# Designing a minibinder against an Anaerolineae thioredoxin domain-containing protein

The target is a thioredoxin domain-containing protein from unclassified Anaerolineae.

Target sequence: MEAEEETQFIEQEPEAISLPFRGYLAPDFELTDLNGDINRLSDFRGNVVLINFWATWCGPCRREMSTFQAQFDDSGAEGFLVLAVNDDEPEDLIRFFINGLDLTFPILLDPGAKVQELYRVQRYPTSFFVDPDGVIRYIHLGLLTDKQLDDYLMKIKTEQ

Starting binder sequence: QQIEFESDEDFREARNLLRRVLRRLRRERSEGGSEAAAEALAAVEAKVERMARELVNPEQARSLRELLTQ

Predicted structure:
């Protein structure tokens, strides 16, 4: 009996369009963080995910990191996650930048800035708010304040 | 030319970060001489050069390039 190697596709009809815009499914990606762990966006369904694009030379990026950490500390167990995607900078530079900030959310390495390009990010910081179904609900350009972050998360929670 | 700092303070902080990282990596190279230390140093030096090319402000670009001669 010959065993045939068969590529068995579960053919999935393209029901949702992945585009880096409000109302669309956030384009999936897989990146390694500073701890060597692999992070795939689609594995975080069921959570509100803040995808933050940043660079070490970006002053506003540094100023908002504590806001993200505080919200992550308060709400991480309740399904709020932060994925901080760096602009393909050397690891030693990233580590010096975050030293003393006590960040516990993933700092993601983006080789070749491929995910940044996929999300069509043109300035820093840029943040995408992804709901539990993987849909981009909000895109914020520039510094996020505590109040703005709270308002976005409340809207996602109440608007389902 | 893709990089314009919002303030002189933001530029100074970025430059100071790069300076400290370069000093540490150069010290590690001289103390251990490992291939990993040399590669890490080259990567950060390449980053400095890219930033200098992309900076709108030519005085800031020159200031960054000074880090490469230290």
């Amino acid at each position: 009996m010959e065993a045939e190697e068969e590529t068995q596709f579960i053919e999935q009809e393209p029901e949702a369009i992945s585009l880096p815009f409000r109302g669309y499914l956030a384009p999936d990606f897989e990146l390694t963080d500073l701890n060597g762990d692999i992070n795939r966006l689609s594995d975080f369904r069921g959570n509100v995910v803040l995808i933050n694009f940043w660079a070490t030379w970006c002053g506003p990026c540094r100023r908002e990191m504590s806001t993200f950490q505080a919200q992550f500390d308060d709400s991480g167990a309740e399904g709020f996650l932060v994925l901080a995607v760096n602009d393909d900078e050397p690891e030693d530079l990233i580590r010096f930048f975050i030293n003393g900030l006590d960040l516990t959310f993933p700092i993601l390495l983006d080789p070749g800035a491929k995910v940044q390009e996929l999300y069509r990010v043109q300035r820093y910081p840029t943040s995408f708010f992804v709901d539990p179904d993987g849909v981009i609900r909000y895109i914020h350009l520039g510094l996020l304040t505590d109040k703005q972050l709270d308002d976005y998360l409340m809207k996602i929670k109440t608007e389902q | 030319q893709q990089i314009e700092f919002e303030s002189d303070e933001d530029f100074r902080e970025a430059r100071n970060l790069l300076r400290r990282v370069l000093r540490r990596l150069r010290r590690e190279r001289s103390e251990g001489g490992s291939e990993a230390a040399a590669e890490a140093l080259a990567a950060v030096e390449a980053k400095v050069e890219r930033m200098a090319r992309e900076l709108v402000n030519p005085e800031q670009a020159r200031s960054l390039r000074e880090l490469l001669t230290q």

All structures and binding outcomes described here are computed predictions, not measurements.

## Trial 1: D10E and M51Y

Together, D10E and M51Y give a large predicted loss against the starting design. Binder Glu10, in helix 1, keeps aspartate's salt bridge to target Arg63. Tyr51, in helix 2, rests on target Trp57 as methionine does and adds a hydrogen bond to target Glu89, but binder Lys47 loses its salt bridge to that glutamate. Tyrosine may disturb its neighbour, although neither edit is tested alone.

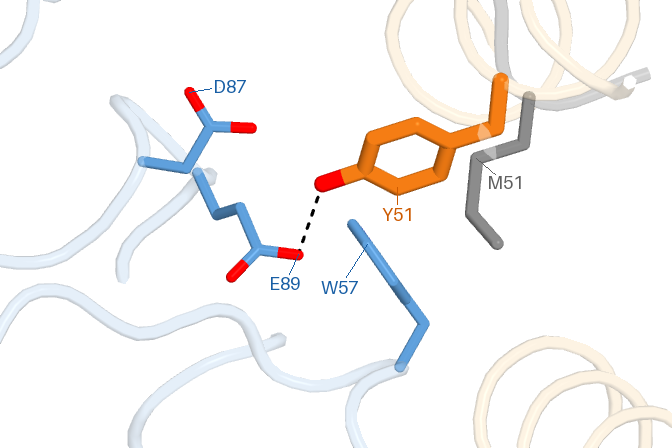
M51Y near target Trp57, Asp87 and Glu89, with the old side chain gray, the new one orange and target residues blue. These views use one predicted model apiece and draw its polar contacts as dashes; the text follows the consensus of the predictions, so the two can differ.

## Trial 2: L25A and A43S

With L25A and A43S, predicted binding is much weaker. In helix 1, binder Leu25 reaches target Asp92, whereas alanine falls short. In helix 2, Ser43 still meets target Pro90, but brings a hydroxyl to a nonpolar ring. Either edit could be responsible.

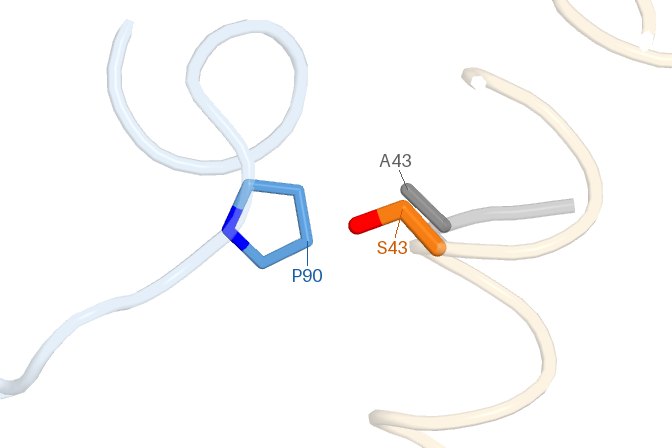
A43S beside target Pro90.

## Trial 3: F5L and L25P

The pair F5L and L25P underperforms badly in silico. Leu5, in the binder's N-terminal loop, still touches target Trp57 but lacks phenylalanine's flat ring. Pro25 gives up the contact with target Asp92, and proline, which has no backbone NH, may also distort helix 1.

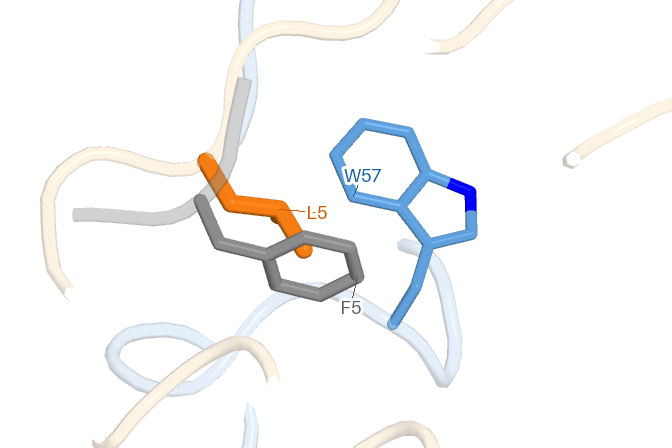
F5L beside target Trp57.

## Trial 4: F5Y

F5Y leaves predicted binding essentially unchanged. Tyrosine preserves the aromatic contact with target Trp57 and adds a hydrogen bond to its backbone. That bond may only repay the cost of taking the hydroxyl out of water. The starting design remains the running best.

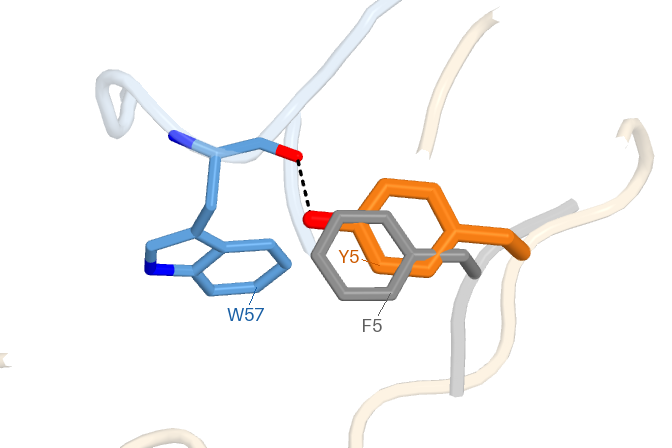
F5Y beside target Trp57.

## Trial 5: K47Y

Predicted binding is improved by K47Y. Binder Lys47 lies against target Glu89 and Pro90 and forms a salt bridge with the glutamate. Tyrosine keeps both neighbours, swaps the bridge for a hydrogen bond and also reaches target Leu93. A ring with a polar tip plausibly suits this mixed polar and nonpolar surface, even though binder Asp10 loses its bridge to target Arg63. K47Y is carried forward into the running best.

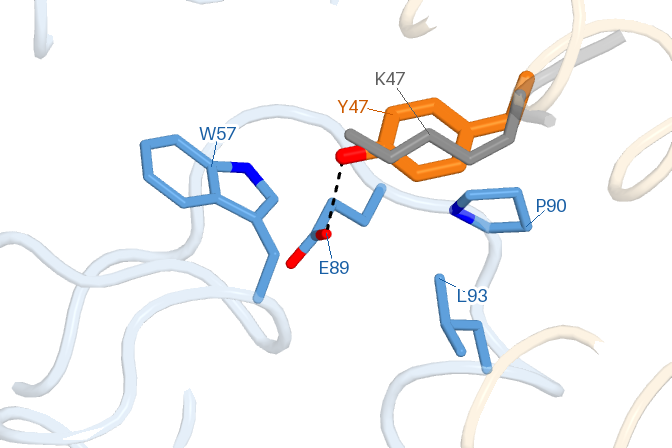
K47Y among target Trp57, Glu89, Pro90 and Leu93.

## Trial 6: L17Y and A36E

L17Y with A36E sharply reduces predicted binding. Binder Leu17, in helix 1, nestles against target Thr56, Leu93, Phe96 and Phe97. Tyrosine retains these partners and adds hydrogen bonds to the backbone of Leu93 and Phe97. Position 36, in helix 2, has no lasting target contact before or after. A larger, more polar residue may fit the hydrophobic patch poorly, but the contacts do not settle the cause.

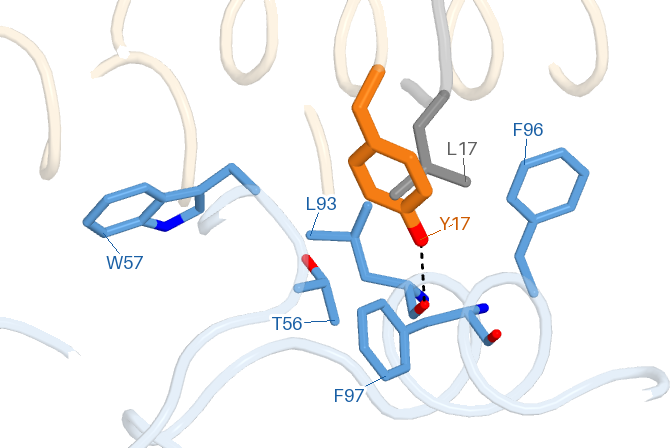
L17Y among target Thr56, Trp57, Leu93, Phe96 and Phe97.

## Trial 7: R20E

R20E makes no appreciable difference to predicted binding and is not kept. Arginine and glutamate at this helix 1 position both lean on target Phe96. Tolerance of the charge reversal suggests that any contribution comes from the carbon stretch the side chains share.

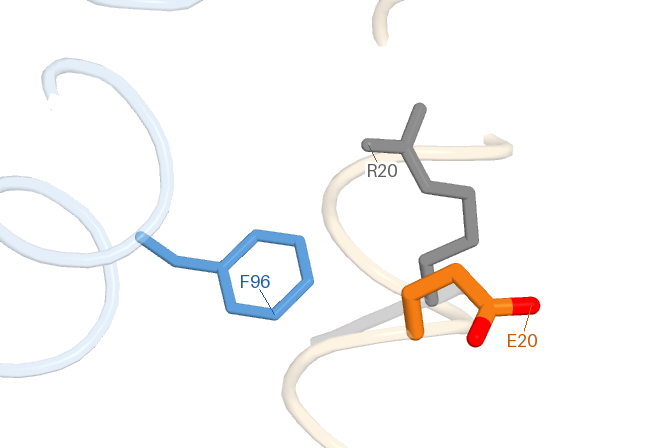
R20E beside target Phe96.

## Trial 8: L18E and M51E

A large predicted loss follows L18E and M51E. Glu18, in helix 1, still meets target Leu93, but places a charge where leucine offers a hydrophobic partner. Glu51 only grazes target Trp57, against which methionine sits firmly, and the binder shifts position. Both edits put carboxylates against nonpolar groups, a likely penalty that cannot be divided between them.

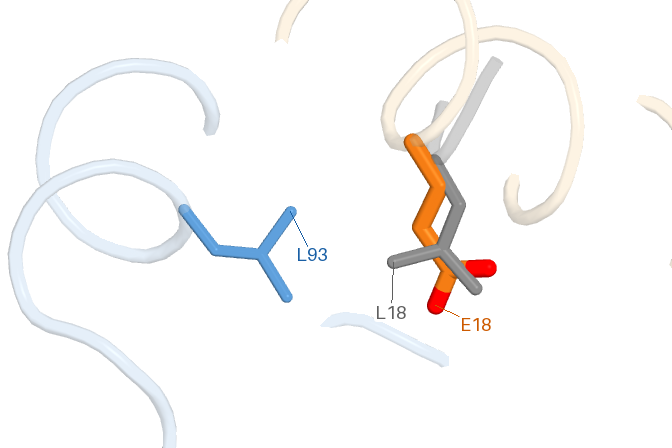
L18E beside target Leu93.

## Trial 9: E13I and L55A

The design with E13I and L55A outperforms the running best in silico. In helix 1, Glu13 has no persistent target contact, and isoleucine merely brushes target Arg62. Loop position 55 has none as leucine or alanine. Elsewhere, binder Glu6 now meets target Pro60, and Glu6 and Asp10 both form salt bridges with target Arg63. The benefit may therefore be indirect, and neither edit can claim it alone. Both are carried forward.

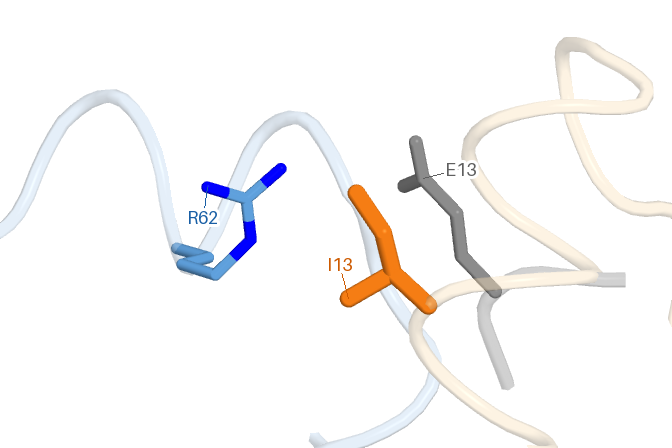
E13I near target Arg62.

## Trial 10: R24H and R50N

Predicted binding holds about level with R24H and R50N. Histidine in helix 1 takes over arginine's contact with target Phe96, while Asn50 in helix 2 gives up only a glancing touch on target Asp88. Neither arginine appears essential, and the running best stays as it is.

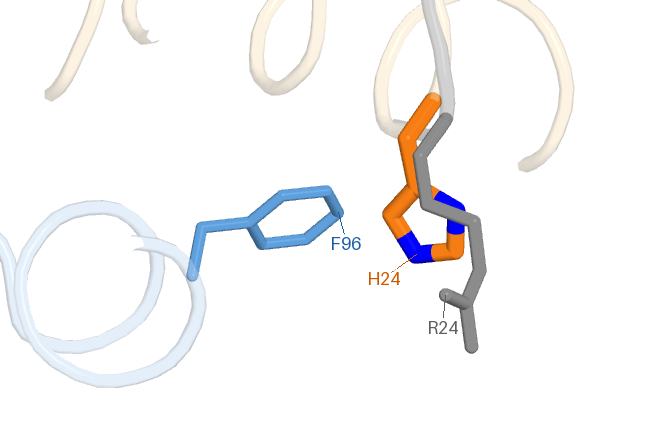
R24H beside target Phe96.

## Trial 11: F5V

F5V makes predicted binding far weaker. Valine still touches target Trp57, but binder Glu6 loses its hold on target Pro60 and Arg63. Since tyrosine is tolerated here, a broad ring seems necessary to cover the tryptophan and steady the binder's loop.

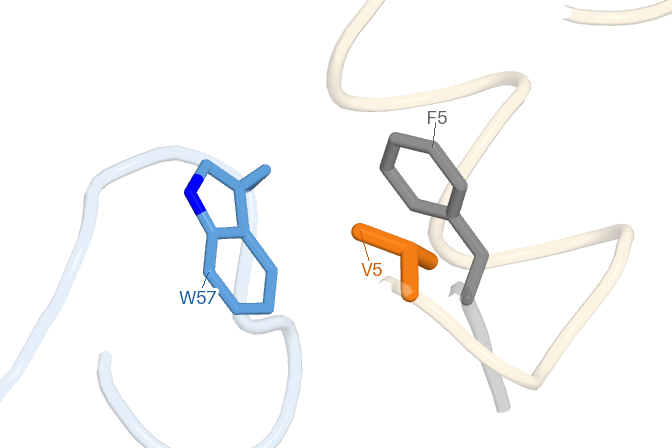
F5V beside target Trp57, with the old binder laid onto the new pose.

## Trial 12: E6F and Y47R

Combined, E6F and Y47R underperform in silico. Phe6 keeps the contact with target Pro60 but cannot replace glutamate's salt bridge to target Arg63. Arg47 forms salt bridges with target Asp87 and Glu89, yet loses tyrosine's contact with target Leu93. This agrees with the earlier preference for tyrosine over lysine, though the edit at position 6 may contribute.

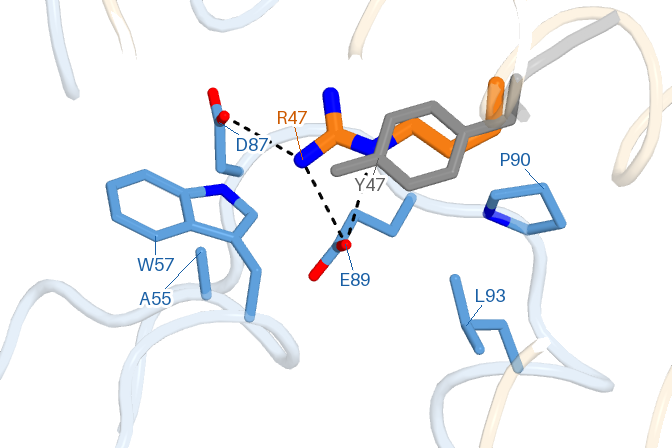
Y47R among target Ala55, Trp57, Asp87, Glu89, Pro90 and Leu93.

## Trial 13: E6G and R20W

Predicted binding is reduced by E6G and R20W. Glycine removes binder Glu6's contacts with target Pro60 and Arg63 and may loosen the loop. Trp20 lies against target Phe96, which Arg20 only skims in the running best, but binder Arg24 loses its contact with that ring. Both trials replacing Glu6 fare worse, suggesting that it matters, although each includes another edit.

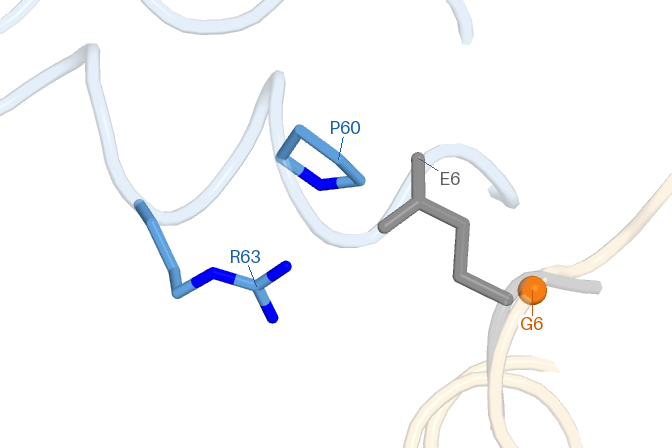
E6G near target Pro60 and Arg63.

## Trial 14: A40I

A40I brings a large predicted loss. Binder Ala40, in helix 2, scarcely reaches target Asp92, whereas isoleucine presses against it. Meanwhile, binder Val21 loses target Leu93 and binder Leu25 loses Asp92. The added bulk probably acts as a wedge, lifting part of helix 1 off the target.

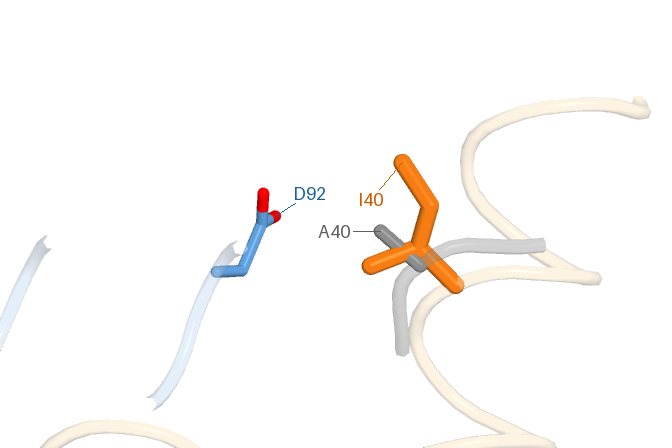
A40I beside target Asp92.

## Trial 15: F5K

With F5K, predicted binding falls steeply. Unlike phenylalanine, lysine makes no lasting contact with target Trp57. Binder Glu6 also leaves target Pro60, and the salt bridges from Glu6 and Asp10 to target Arg63 disappear. This strengthens the inference that an aromatic residue at position 5 anchors the surrounding segment.

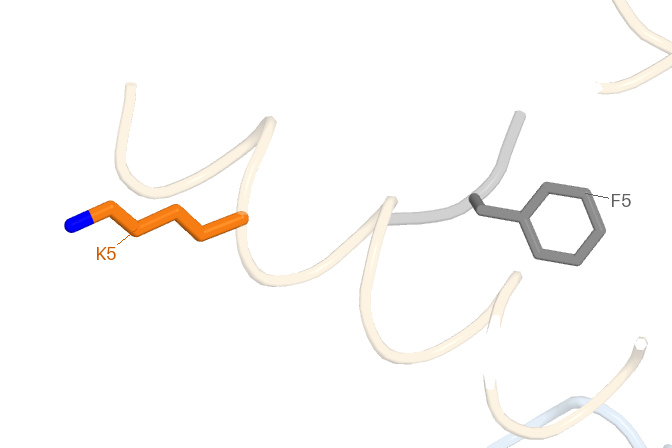
F5K, with the old binder laid onto the new pose and no target residue close enough to be drawn.

## Trial 16: R50Y

R50Y yields neither a clear predicted gain nor a loss, and is not adopted. Arginine's faint contact with target Asp88 vanishes, and tyrosine finds no stable partner. As with asparagine earlier, the result suggests that binder position 50 lies outside the working interface.

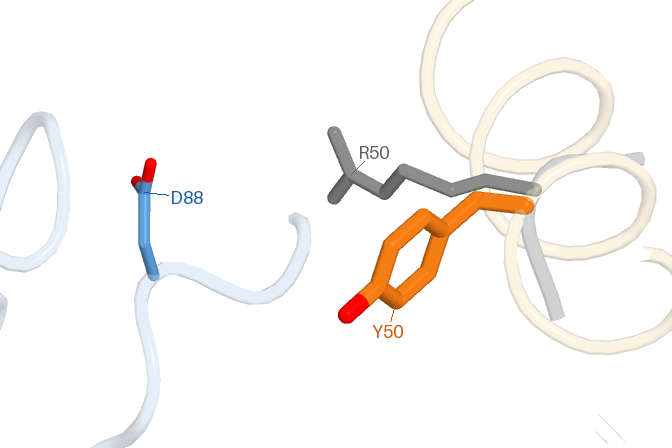
R50Y near target Asp88.

## Trial 17: A43Y

Predicted binding is much weaker with A43Y. Binder Ala43 only just reaches target Pro90 in the running best, while tyrosine makes fuller contact. No other contact change explains the loss, though there may be too little room for a ring between helix 2 and the target.

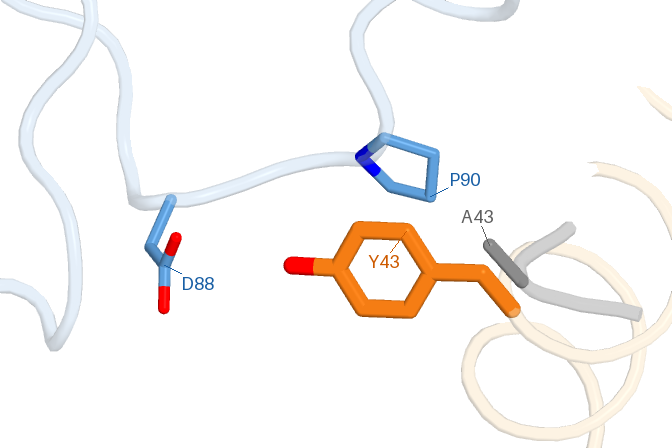
A43Y near target Asp88 and Pro90.

## Trial 18: V21K and A43M

V21K with A43M underperforms severely in silico. No reliable binding arrangement is predicted, so new contacts cannot be assigned. Lysine introduces a charge where binder Val21, in helix 1, meets target Leu93 and Phe96, and methionine adds bulk where Ala43 faces target Pro90. Either could disrupt the fit.

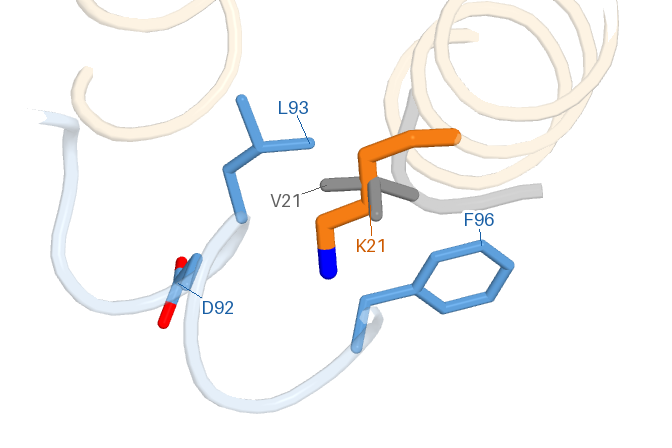
V21K near target Asp92, Leu93 and Phe96.

## The final design

The overall best design carries K47Y, E13I and L55A. Its predicted binding is far stronger than that of the start, and its interface is modelled with confidence.

Final binder sequence: QQIEFESDEDFRIARNLLRRVLRRLRRERSEGGSEAAAEALAAVEAYVERMAREAVNPEQARSLRELLTQ

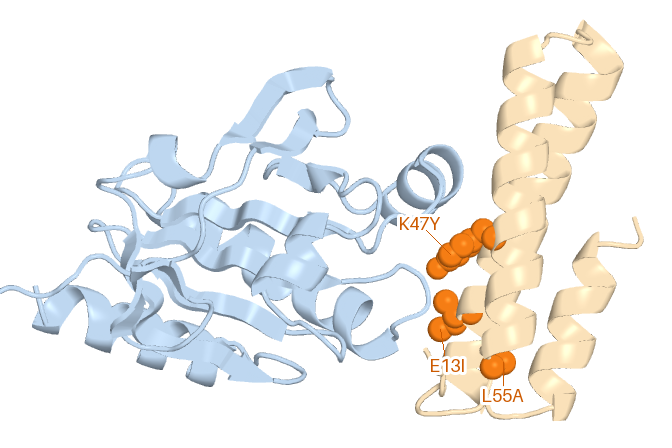
The whole final complex, with the target pale blue, the binder pale orange and side chains that differ from the start shown as orange spheres.

## What this target wants from a binder

The predictions favor nonpolar cover for two regions of the target. Its loop residue Trp57 is met by binder Ile3, Phe5, Ala14 and Met51, with an aromatic ring, phenylalanine or tyrosine, preferred at position 5. Its helical patch of Leu93, Phe96 and Phe97 is met by binder Leu17, Leu18 and Val21, with Leu25 alongside on target Asp92. These helix 1 residues appear best left aliphatic, though each is changed only in paired edits.

Around those regions, the predictions favor tyrosine at binder position 47, where it hydrogen-bonds to target Glu89 and spans Pro90 and Leu93, with binder Val44 also on Pro90. Acidic residues at binder positions 6 and 10 complement target Arg63. Positions 20, 24 and 50 tolerate some variation.

The predictions argue against bulk at binder positions 40 and 43, where alanine does best, against valine or lysine at position 5, and, less conclusively, against charges on the hydrophobic face. Extra hydrogen bonds or salt bridges do not by themselves ensure a predicted gain, so a new contact should be weighed against those it displaces.